# A nanobody against the endoribonuclease Cas2

The target is Cas2 from Alphaproteobacteria, a CRISPR-associated endoribonuclease, and the sequence used here may represent one domain of the protein.

Target sequence: MALFVISYDLHNQRDYPRIWQRLEELGAAKLLESLWLLDINNSTTEVRDHLKSYIDQDDSLAVIELKQGSMWATVRAMPNGINWLKQHLRS

The site combines helical residues (Arg22, Glu24, Glu25, Leu26, Glu46, Val47 and His50), strand residues (Asp39 and Ile40) and loop residues (Met1, Gly27, Asn41 and Asn42). It mixes acidic side chains with nonpolar ones. The binder is a nanobody, numbered sequentially along its chain rather than by an antibody scheme.

Starting nanobody: QVQLVESGGGLVQAGGSLRLSCAASGRTFRYYSMGWFRQAPGKEREFVAAIYVNGRTTYYADSVKGRFTISRDNAKNTVYLQMNSLKPEDTAVYYCAATNVLRDPRDSSDYAYWGQGTQVTVSS

Here is the predicted structure of the unmutated complex.
Amino acid sequence: MALFVISYDLHNQRDYPRIWQRLEELGAAKLLESLWLLDINNSTTEVRDHLKSYIDQDDSLAVIELKQGSMWATVRAMPNGINWLKQHLRS
Amino acid sequence: QVQLVESGGGLVQAGGSLRLSCAASGRTFRYYSMGWFRQAPGKEREFVAAIYVNGRTTYYADSVKGRFTISRDNAKNTVYLQMNSLKPEDTAVYYCAATNVLRDPRDSSDYAYWGQGTQVTVSS
Repeated sequence: MALFVISYDLHNQRDYPRIWQRLEELGAAKLLESLWLLDINNSTTEVRDHLKSYIDQDDSLAVIELKQGSMWATVRAMPNGINWLKQHLRS
Repeated sequence: QVQLVESGGGLVQAGGSLRLSCAASGRTFRYYSMGWFRQAPGKEREFVAAIYVNGRTTYYADSVKGRFTISRDNAKNTVYLQMNSLKPEDTAVYYCAATNVLRDPRDSSDYAYWGQGTQVTVSS
């Protein structure tokens, strides 16, 4: 079990980026427009390598592991992401 | 480690319905995509249906599309296969299986954990 923050910069504008569908399939929660939260039983590099194939070659991707007990605060973040934080990282 | 136990198999007449259940034990159910496979006597095990952890994204073998529905209840650690409009060709042992969410849930070689199977027999 590991917790991740996933963020990207996508250069080609799309109505529904490929990485959105994949992150939803993996059970990730969207917190901001380009920032998702994921609870998964894989390594940081496995998650990065997997998601890399869902972005274009000129796009950027970061995968950062959160430790248990990490603190958080948000302003006007998306509800599914806030619920994820409450369930996994008690504020 | 996950242990899988199927139930709900039995004898049913053609055109009938059955609902299979697969109970998963262990804390890791939410980390797996779940699938149903089946094996008829003298045949290789074949893919039937799969469902991702999100509970919404599903795949079906062409032979069962429109008749079978896979679902999962993450709170109960259970995956289901609703089988409607059953045909004699659906007669098989049905296996529940679990694989890592990054693997292809349609490929049996990607599955690490398998149940013991439950027999479904469809009579004409």

All structures and outcomes here are computed by a model, and none has been confirmed by experiment.

At the start, all three of the nanobody's binding loops meet the target. In CDR1, Arg30 and Tyr31 engage the region around Asp39. CDR2 lies along the target's Glu24, Glu25 and Leu26, while CDR3 brings Asn100, Val101 and Leu102 to the surface around Ile40 and Asn42. Each design is made from, and compared with, the best one so far, called the working design. Swapped residues always belong to the nanobody.

1. Leucine in place of Tyr52, isoleucine in place of Thr99 and alanine in place of Tyr111 make the nanobody far more likely to bind, by the model. Leu52, in CDR2, rests against the target's Glu25 as the tyrosine did, and neither CDR3 position holds a steady contact before or after. A smaller nonpolar side chain may fit better beside the glutamate's carbon stem, but the contacts do not reveal which swap matters. All three are carried into the working design.

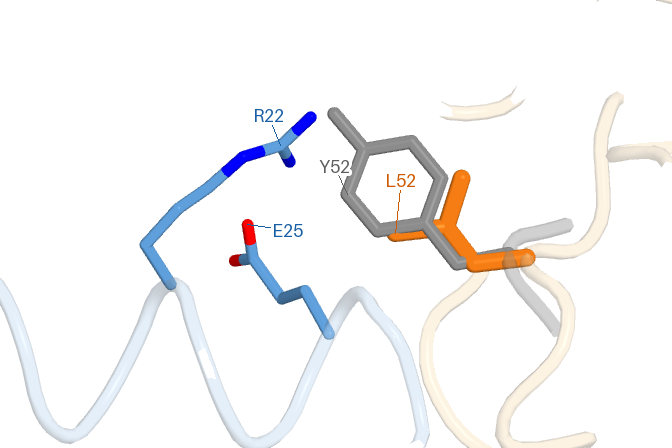
Leucine in place of Tyr52 near the target's Arg22 and Glu25, with the old side chain gray, the new one orange and target residues blue. Only one of the repeated predictions is pictured each time, with dashes for its possible hydrogen bonds; the discussion ignores those that don't recur across predictions.

2. With valine in place of Thr28, threonine in place of Tyr32 and arginine in place of Leu52, predicted binding becomes much less likely. Arg52 still reaches the target's Glu25 but brings its positive charge close to the target's Arg22, a possible source of repulsion. In CDR1, position 28 loses its contact with Met1, and position 32 has no steady partner either way. The nanobody also loses Arg30's salt bridge to Asp39 and Val101's backbone hydrogen bond to Arg22, so the disturbance extends beyond the swapped residues.

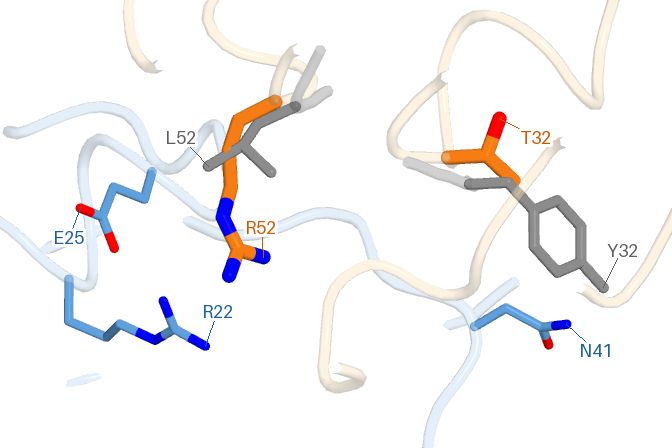
Arginine in place of Leu52 and threonine in place of Tyr32, with the target's Arg22, Glu25 and Asn41.

3. This design has lysine in place of Tyr31 and histidines in place of Asn54 and Thr57. By the model it is far less likely to bind, and its position on the target is uncertain. In the working design, Tyr31 lies against the target's Met1, Asp39, Ile40 and Asn41 and hydrogen-bonds to Asp39. Asn54 bonds to the backbone of Glu24 and, like Thr57, touches Glu25. Lysine could complement an aspartate but lacks the ring's broad face, though the histidines may equally be responsible.

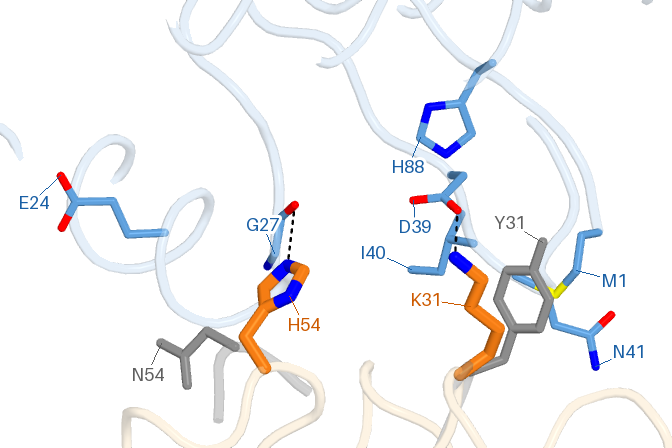
Lysine in place of Tyr31 and histidine in place of Asn54, with target residues including Met1, Glu24, Asp39, Ile40 and Asn41.

4. Histidine in place of Tyr59 leaves the modelled likelihood of binding about the same. This CDR2 tyrosine only grazes the target's Glu25, and the histidine makes no lasting contact. The position appears peripheral, and the working design keeps its tyrosine.

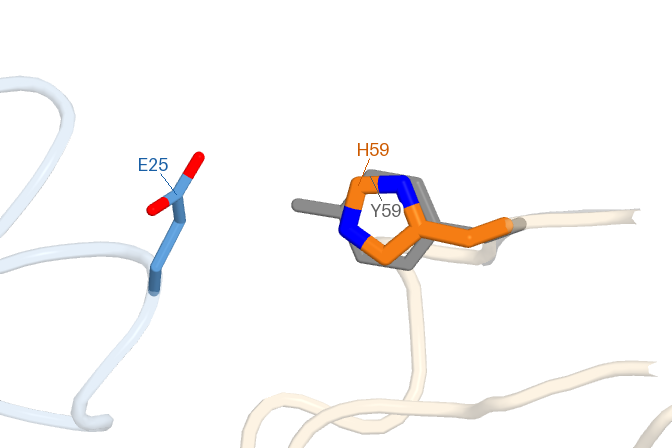
Histidine in place of Tyr59, with the target's Glu25.

5. Tryptophan in place of Tyr31, phenylalanine in place of Leu52 and aspartate in place of Asn100 give a design the model finds much less likely to bind. Trp31 still covers the target's Met1, Asp39 and Ile40, but gives up the hydrogen bond to Asp39 and the contact with Asn41. Phe52 remains against Glu25. Asp100 loses the asparagine's light touch on Asn41 and Asn42, and the nanobody's Leu102 no longer meets Glu46. An aromatic ring alone may not substitute for tyrosine, although the three swaps cannot be separated.

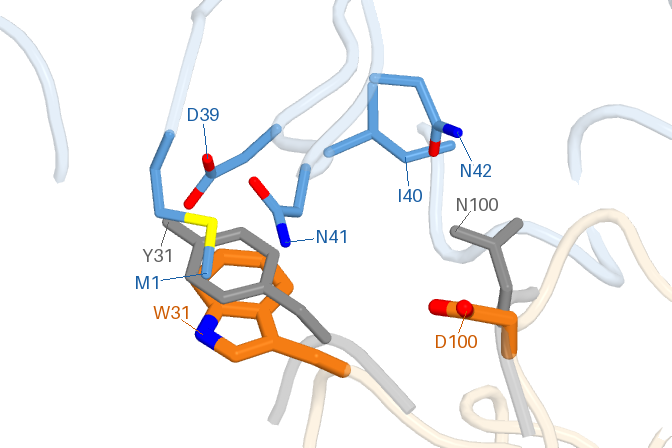
Tryptophan in place of Tyr31 and aspartate in place of Asn100, with the target's Met1, Asp39, Ile40, Asn41 and Asn42.

6. Serine in place of Leu102 is, by the model, far less likely to bind, and the nanobody cannot be placed reliably. This CDR3 leucine nestles among the target's Leu26, Ile40, Asn42, Glu46 and His50. Since the swap stands alone, the loss belongs to this position. A short polar side chain probably leaves uncovered the nonpolar surface that leucine buries.

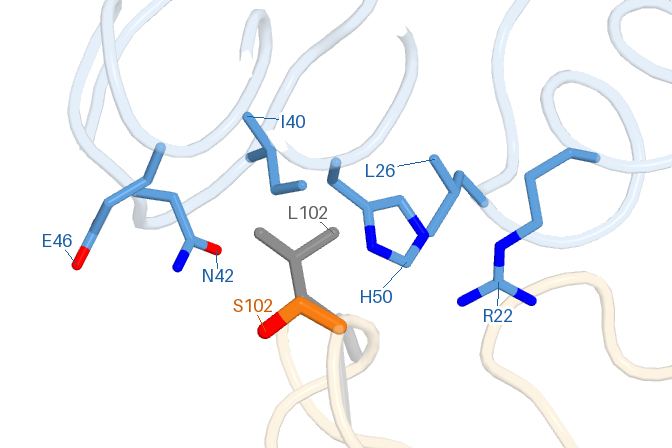
Serine in place of Leu102, overlaid on the working design's pose, with the target's Arg22, Leu26, Ile40, Asn42, Glu46 and His50.

7. Glutamine in place of Tyr31, phenylalanine in place of Tyr32 and glutamate in place of Leu52 make binding much less likely in the model, which settles on no dependable arrangement. Tyr32 has no steady target contact to lose. Glutamine removes the ring that spans the target's Met1 and Ile40, and glutamate puts a negative charge where leucine met the acidic Glu25. Either could plausibly weaken the interface.

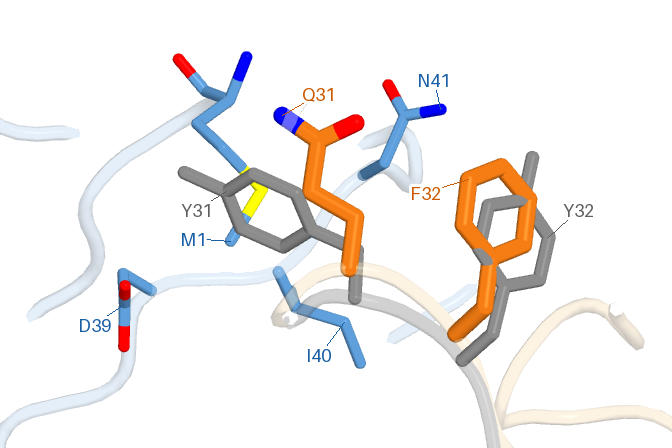
Glutamine in place of Tyr31 and phenylalanine in place of Tyr32, with the target's Met1, Asp39, Ile40 and Asn41.

8. With histidine in place of Leu52 as the only swap, the nanobody is far less likely to bind, by the model. Histidine touches the target's Glu25 just as leucine does, so the contacts do not explain the drop. The result does establish that position 52 matters in its own right. A flexible, branched hydrocarbon may suit this spot better than a flat ring.

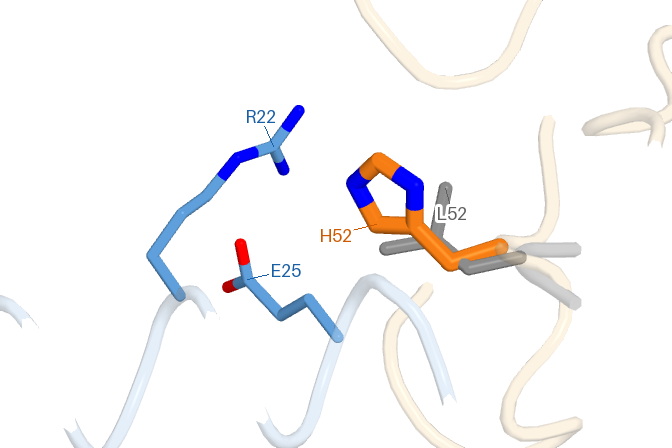
Histidine in place of Leu52, with the target's Arg22 and Glu25.

9. Arginine in place of Leu102 sharply lowers the predicted likelihood of binding and leaves the docking uncertain. The target's Glu46 might seem a natural partner for arginine, but the leucine also lies against Leu26 and Ile40, where a charged group would be costly to bury. Together with design 6, this suggests a pocket that needs nonpolar filling of the proper size.

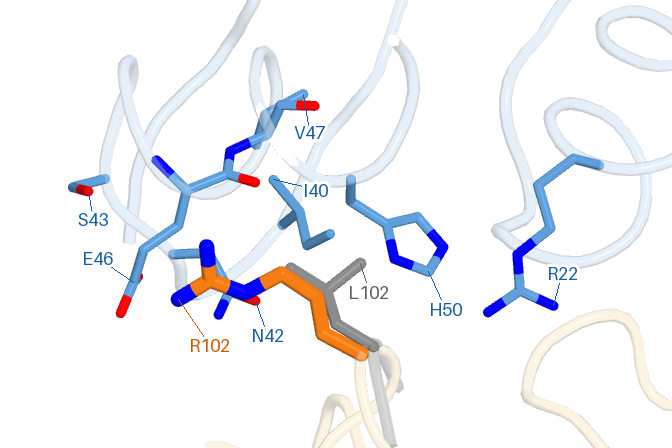
Arginine in place of Leu102, overlaid on the working design's pose, with target residues including Arg22, Ile40, Glu46, Val47 and His50.

10. Here glycine stands in place of Tyr31, aspartate in place of Leu52 and isoleucine in place of Leu102. The model rates the design much less likely to bind and offers no trustworthy complex. Glycine removes the whole side chain that engaged the target's Asp39 and its neighbours, while aspartate brings a like charge toward Glu25. Isoleucine keeps position 102 nonpolar but branches closer to the backbone. In this company, its own effect cannot be judged.

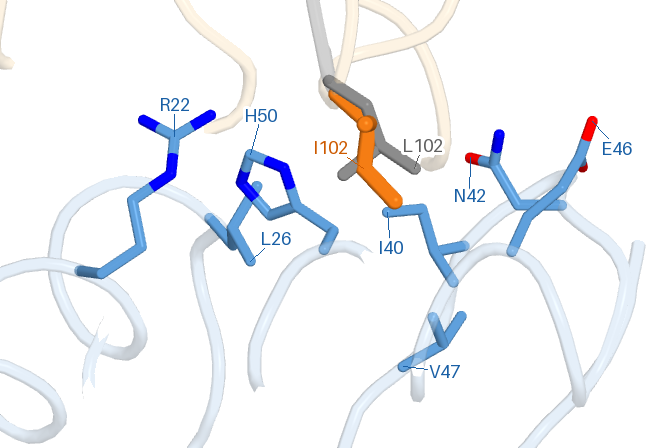
Isoleucine in place of Leu102, with target residues including Leu26, Ile40, Asn42, Glu46 and His50.

11. Glycine in place of Thr28, lysine in place of Arg103 and leucine in place of Asp110 make the nanobody more likely to bind, by the model. Position 28 gives up its contact with the target's Met1, and the two CDR3 positions have no steady partner before or after. No new contact accounts for the gain, which may come from the shape or flexibility of the loops. The working design takes up all three swaps.

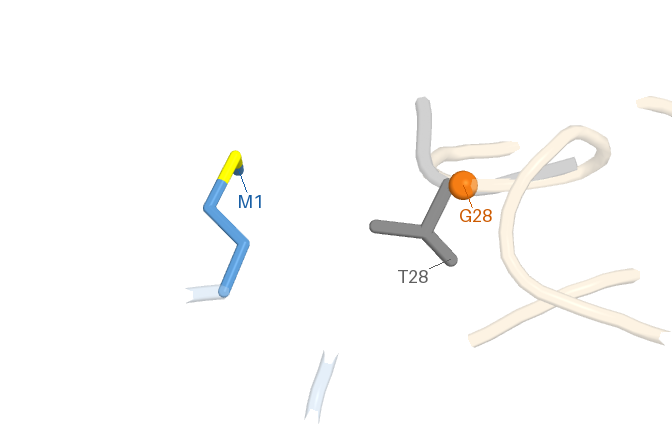
Glycine in place of Thr28, with the target's Met1.

12. Arginine in place of Leu52, histidine in place of Val53 and tyrosine in place of Leu102 leave the design far less likely to bind in the prediction, with no well-defined placement. Val53 and Leu102 both lean on the target's Leu26 in the working design, and larger, more polar rings may crowd it. Arginine at 52 could again meet repulsion from the target's Arg22. Any of the three may contribute.

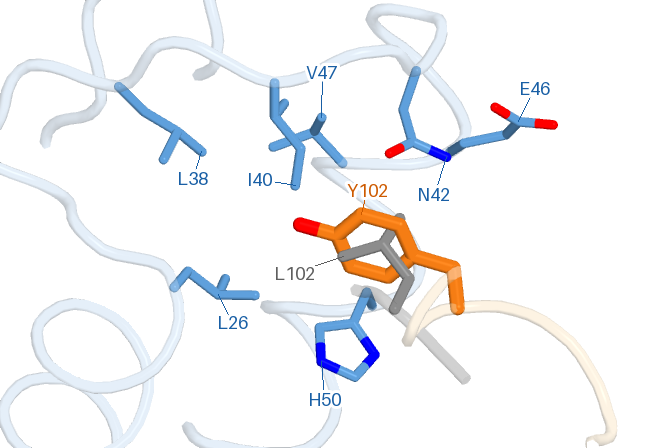
Tyrosine in place of Leu102, with target residues including Leu26, Leu38, Ile40, Val47 and His50.

13. The model sees about the same likelihood of binding with valine in place of Ile99, glycine in place of Asn100 and leucine in place of Val101. Position 99 stays clear of the target, and Gly100 forfeits the hydrogen bond to the target's Asn42. Leu101 keeps the backbone bond to Arg22 and the contact with Ile40, but no longer meets Leu26. Unless the swaps offset one another, neither lost contact is essential. The working design is unchanged.

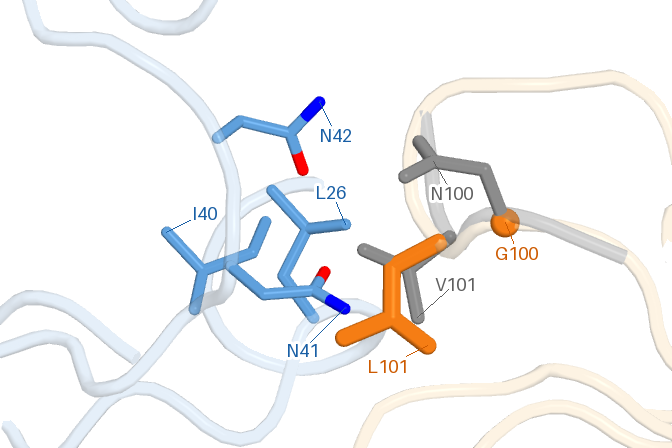
Leucine in place of Val101 and glycine in place of Asn100, with the target's Leu26, Ile40, Asn41 and Asn42.

14. Serine in place of Thr57, glycine in place of Asn100 and glutamate in place of Ser108 make no real difference to how likely binding is, by the model. Lacking threonine's methyl group, Ser57 only brushes the target's Glu25, while the nanobody's Asn54 gains a contact with Glu24. Position 108 has no steady partner in either form. The bond to Asn42 again disappears without evident cost, which supports a minor role for it. These swaps are not kept.

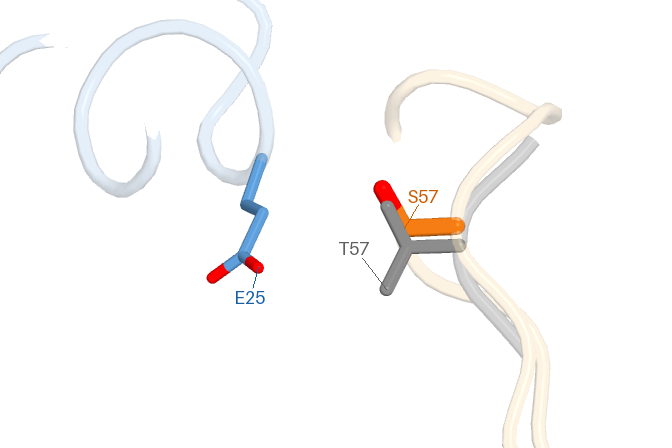
Serine in place of Thr57, with the target's Glu25.

15. With leucine in place of Tyr31, alanine in place of Val53 and tyrosine in place of Leu102, the design is much less likely to bind, by the model, and its orientation is unresolved. Leucine cannot hydrogen-bond to the target's Asp39 through its side chain, alanine offers Leu26 less surface, and tyrosine may overfill the space beside Ile40. All three loops change at once, so the cause cannot be assigned.

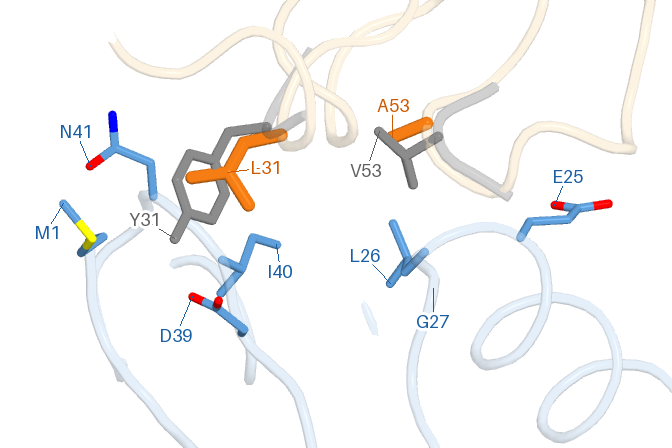
Leucine in place of Tyr31 and alanine in place of Val53, overlaid on the working design's pose, with target residues including Met1, Leu26, Asp39 and Ile40.

16. Tyrosine in place of Leu52, lysine in place of Asn54 and serine in place of Asn100 make predicted binding far less likely, and no reliable pose emerges. Tyrosine restores the starting residue beside the target's Glu25. Lysine suits the local negative charge but is probably too long to reproduce asparagine's bond to the Glu24 backbone. Because designs with glycine at 100 hold their ground, the CDR2 swaps are the likelier cause.

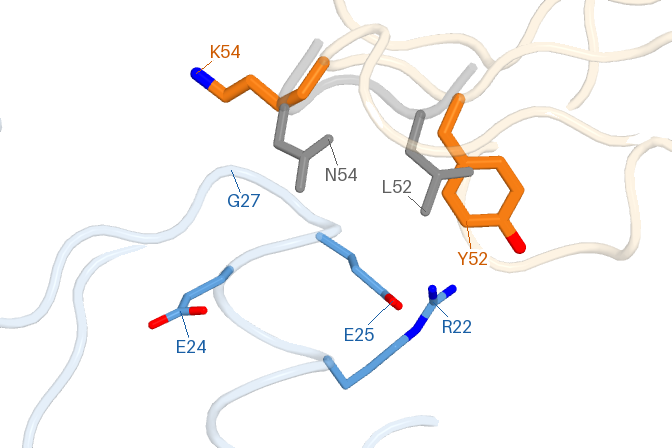
Lysine in place of Asn54 and tyrosine in place of Leu52, with the target's Arg22, Glu24, Glu25 and Gly27.

17. Alanine in place of Val101 is more likely to bind, by the model. Alanine keeps the backbone hydrogen bond to the target's Arg22 and the contact with Ile40, while letting go of Leu26. New hydrogen bonds form elsewhere, from the nanobody's Asn54 to Glu24 and, through a backbone group, between its Leu102 and His50. The smaller side chain may let the loops settle more favorably, although leucine's tolerance in design 13 argues against simple crowding. Ala101 joins the working design.

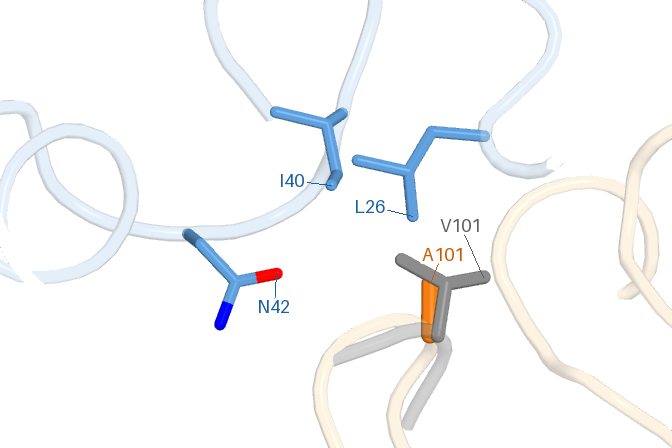
Alanine in place of Val101, with the target's Leu26, Ile40 and Asn42.

18. Leucines in place of Tyr31 and Asn100, together with phenylalanine in place of Val53, give a design far less likely to bind in the model, which cannot say where it sits. The leucines remove the side chains that hydrogen-bonded to the target's Asp39 and Asn42, and phenylalanine adds bulk where valine met Leu26. The Asn42 bond has seemed dispensable, so suspicion falls more on positions 31 and 53.

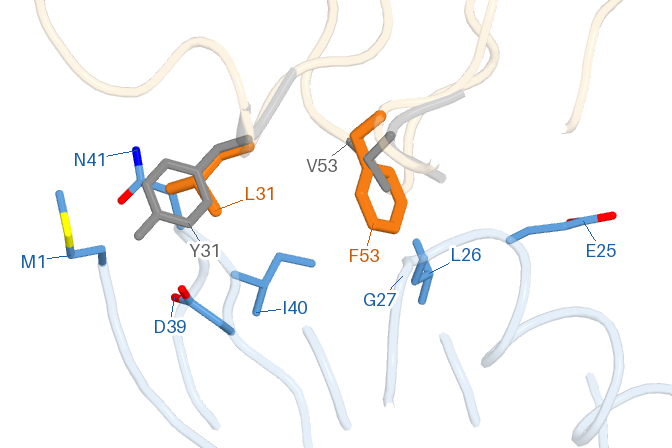
Leucine in place of Tyr31 and phenylalanine in place of Val53, overlaid on the working design's pose, with target residues including Met1, Leu26, Asp39 and Ile40.

The best design overall is design 17, which accumulates Leu52, Ile99 and Ala111 from design 1, Gly28, Lys103 and Leu110 from design 11, and Ala101. By the model, it is far more likely to bind than the starting nanobody, and its interface is predicted with confidence. That interface also includes a salt bridge between the nanobody's unchanged Arg56 and the target's Glu24.

Final nanobody: QVQLVESGGGLVQAGGSLRLSCAASGRGFRYYSMGWFRQAPGKEREFVAAILVNGRTTYYADSVKGRFTISRDNAKNTVYLQMNSLKPEDTAVYYCAAINALKDPRDSSLAAYWGQGTQVTVSS

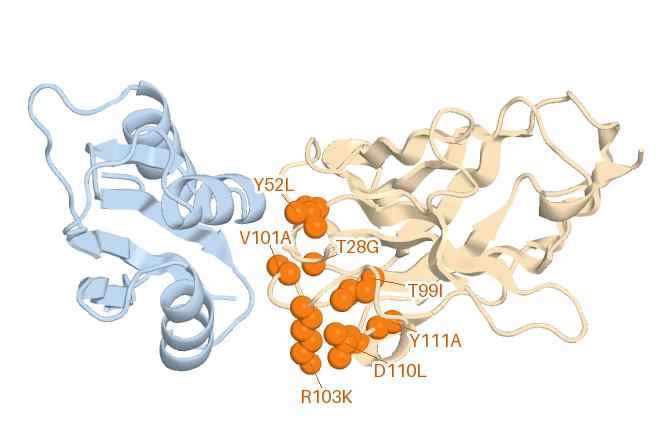
The whole final complex, with the target pale blue, the nanobody pale orange and the side chains that differ from the start as orange spheres.

For this target, the predictions most clearly favor two leucines in the binder. Leu102 fills the space among the target's Leu26, Ile40 and His50, where serine and arginine each fare badly. Leu52 rests against Glu25, where histidine alone is a large setback and no tested design with a ring or a charge does as well. At position 101 they favor a small alanine, with the backbone still bonded to the target's Arg22.

The predictions also favor keeping Tyr31, whose ring and hydroxyl serve the surface around the target's Asp39, along with a compact Val53 against Leu26 and Asn54 at Glu24. This evidence is weaker, since those residues are only ever replaced alongside others. Position 59 appears tolerant, as does position 100, at least of glycine. Positive charge has a place in Arg30 and Arg56, which pair with the target's Asp39 and Glu24, but the predictions advise against putting it at the nonpolar contacts simply because an acidic residue lies nearby.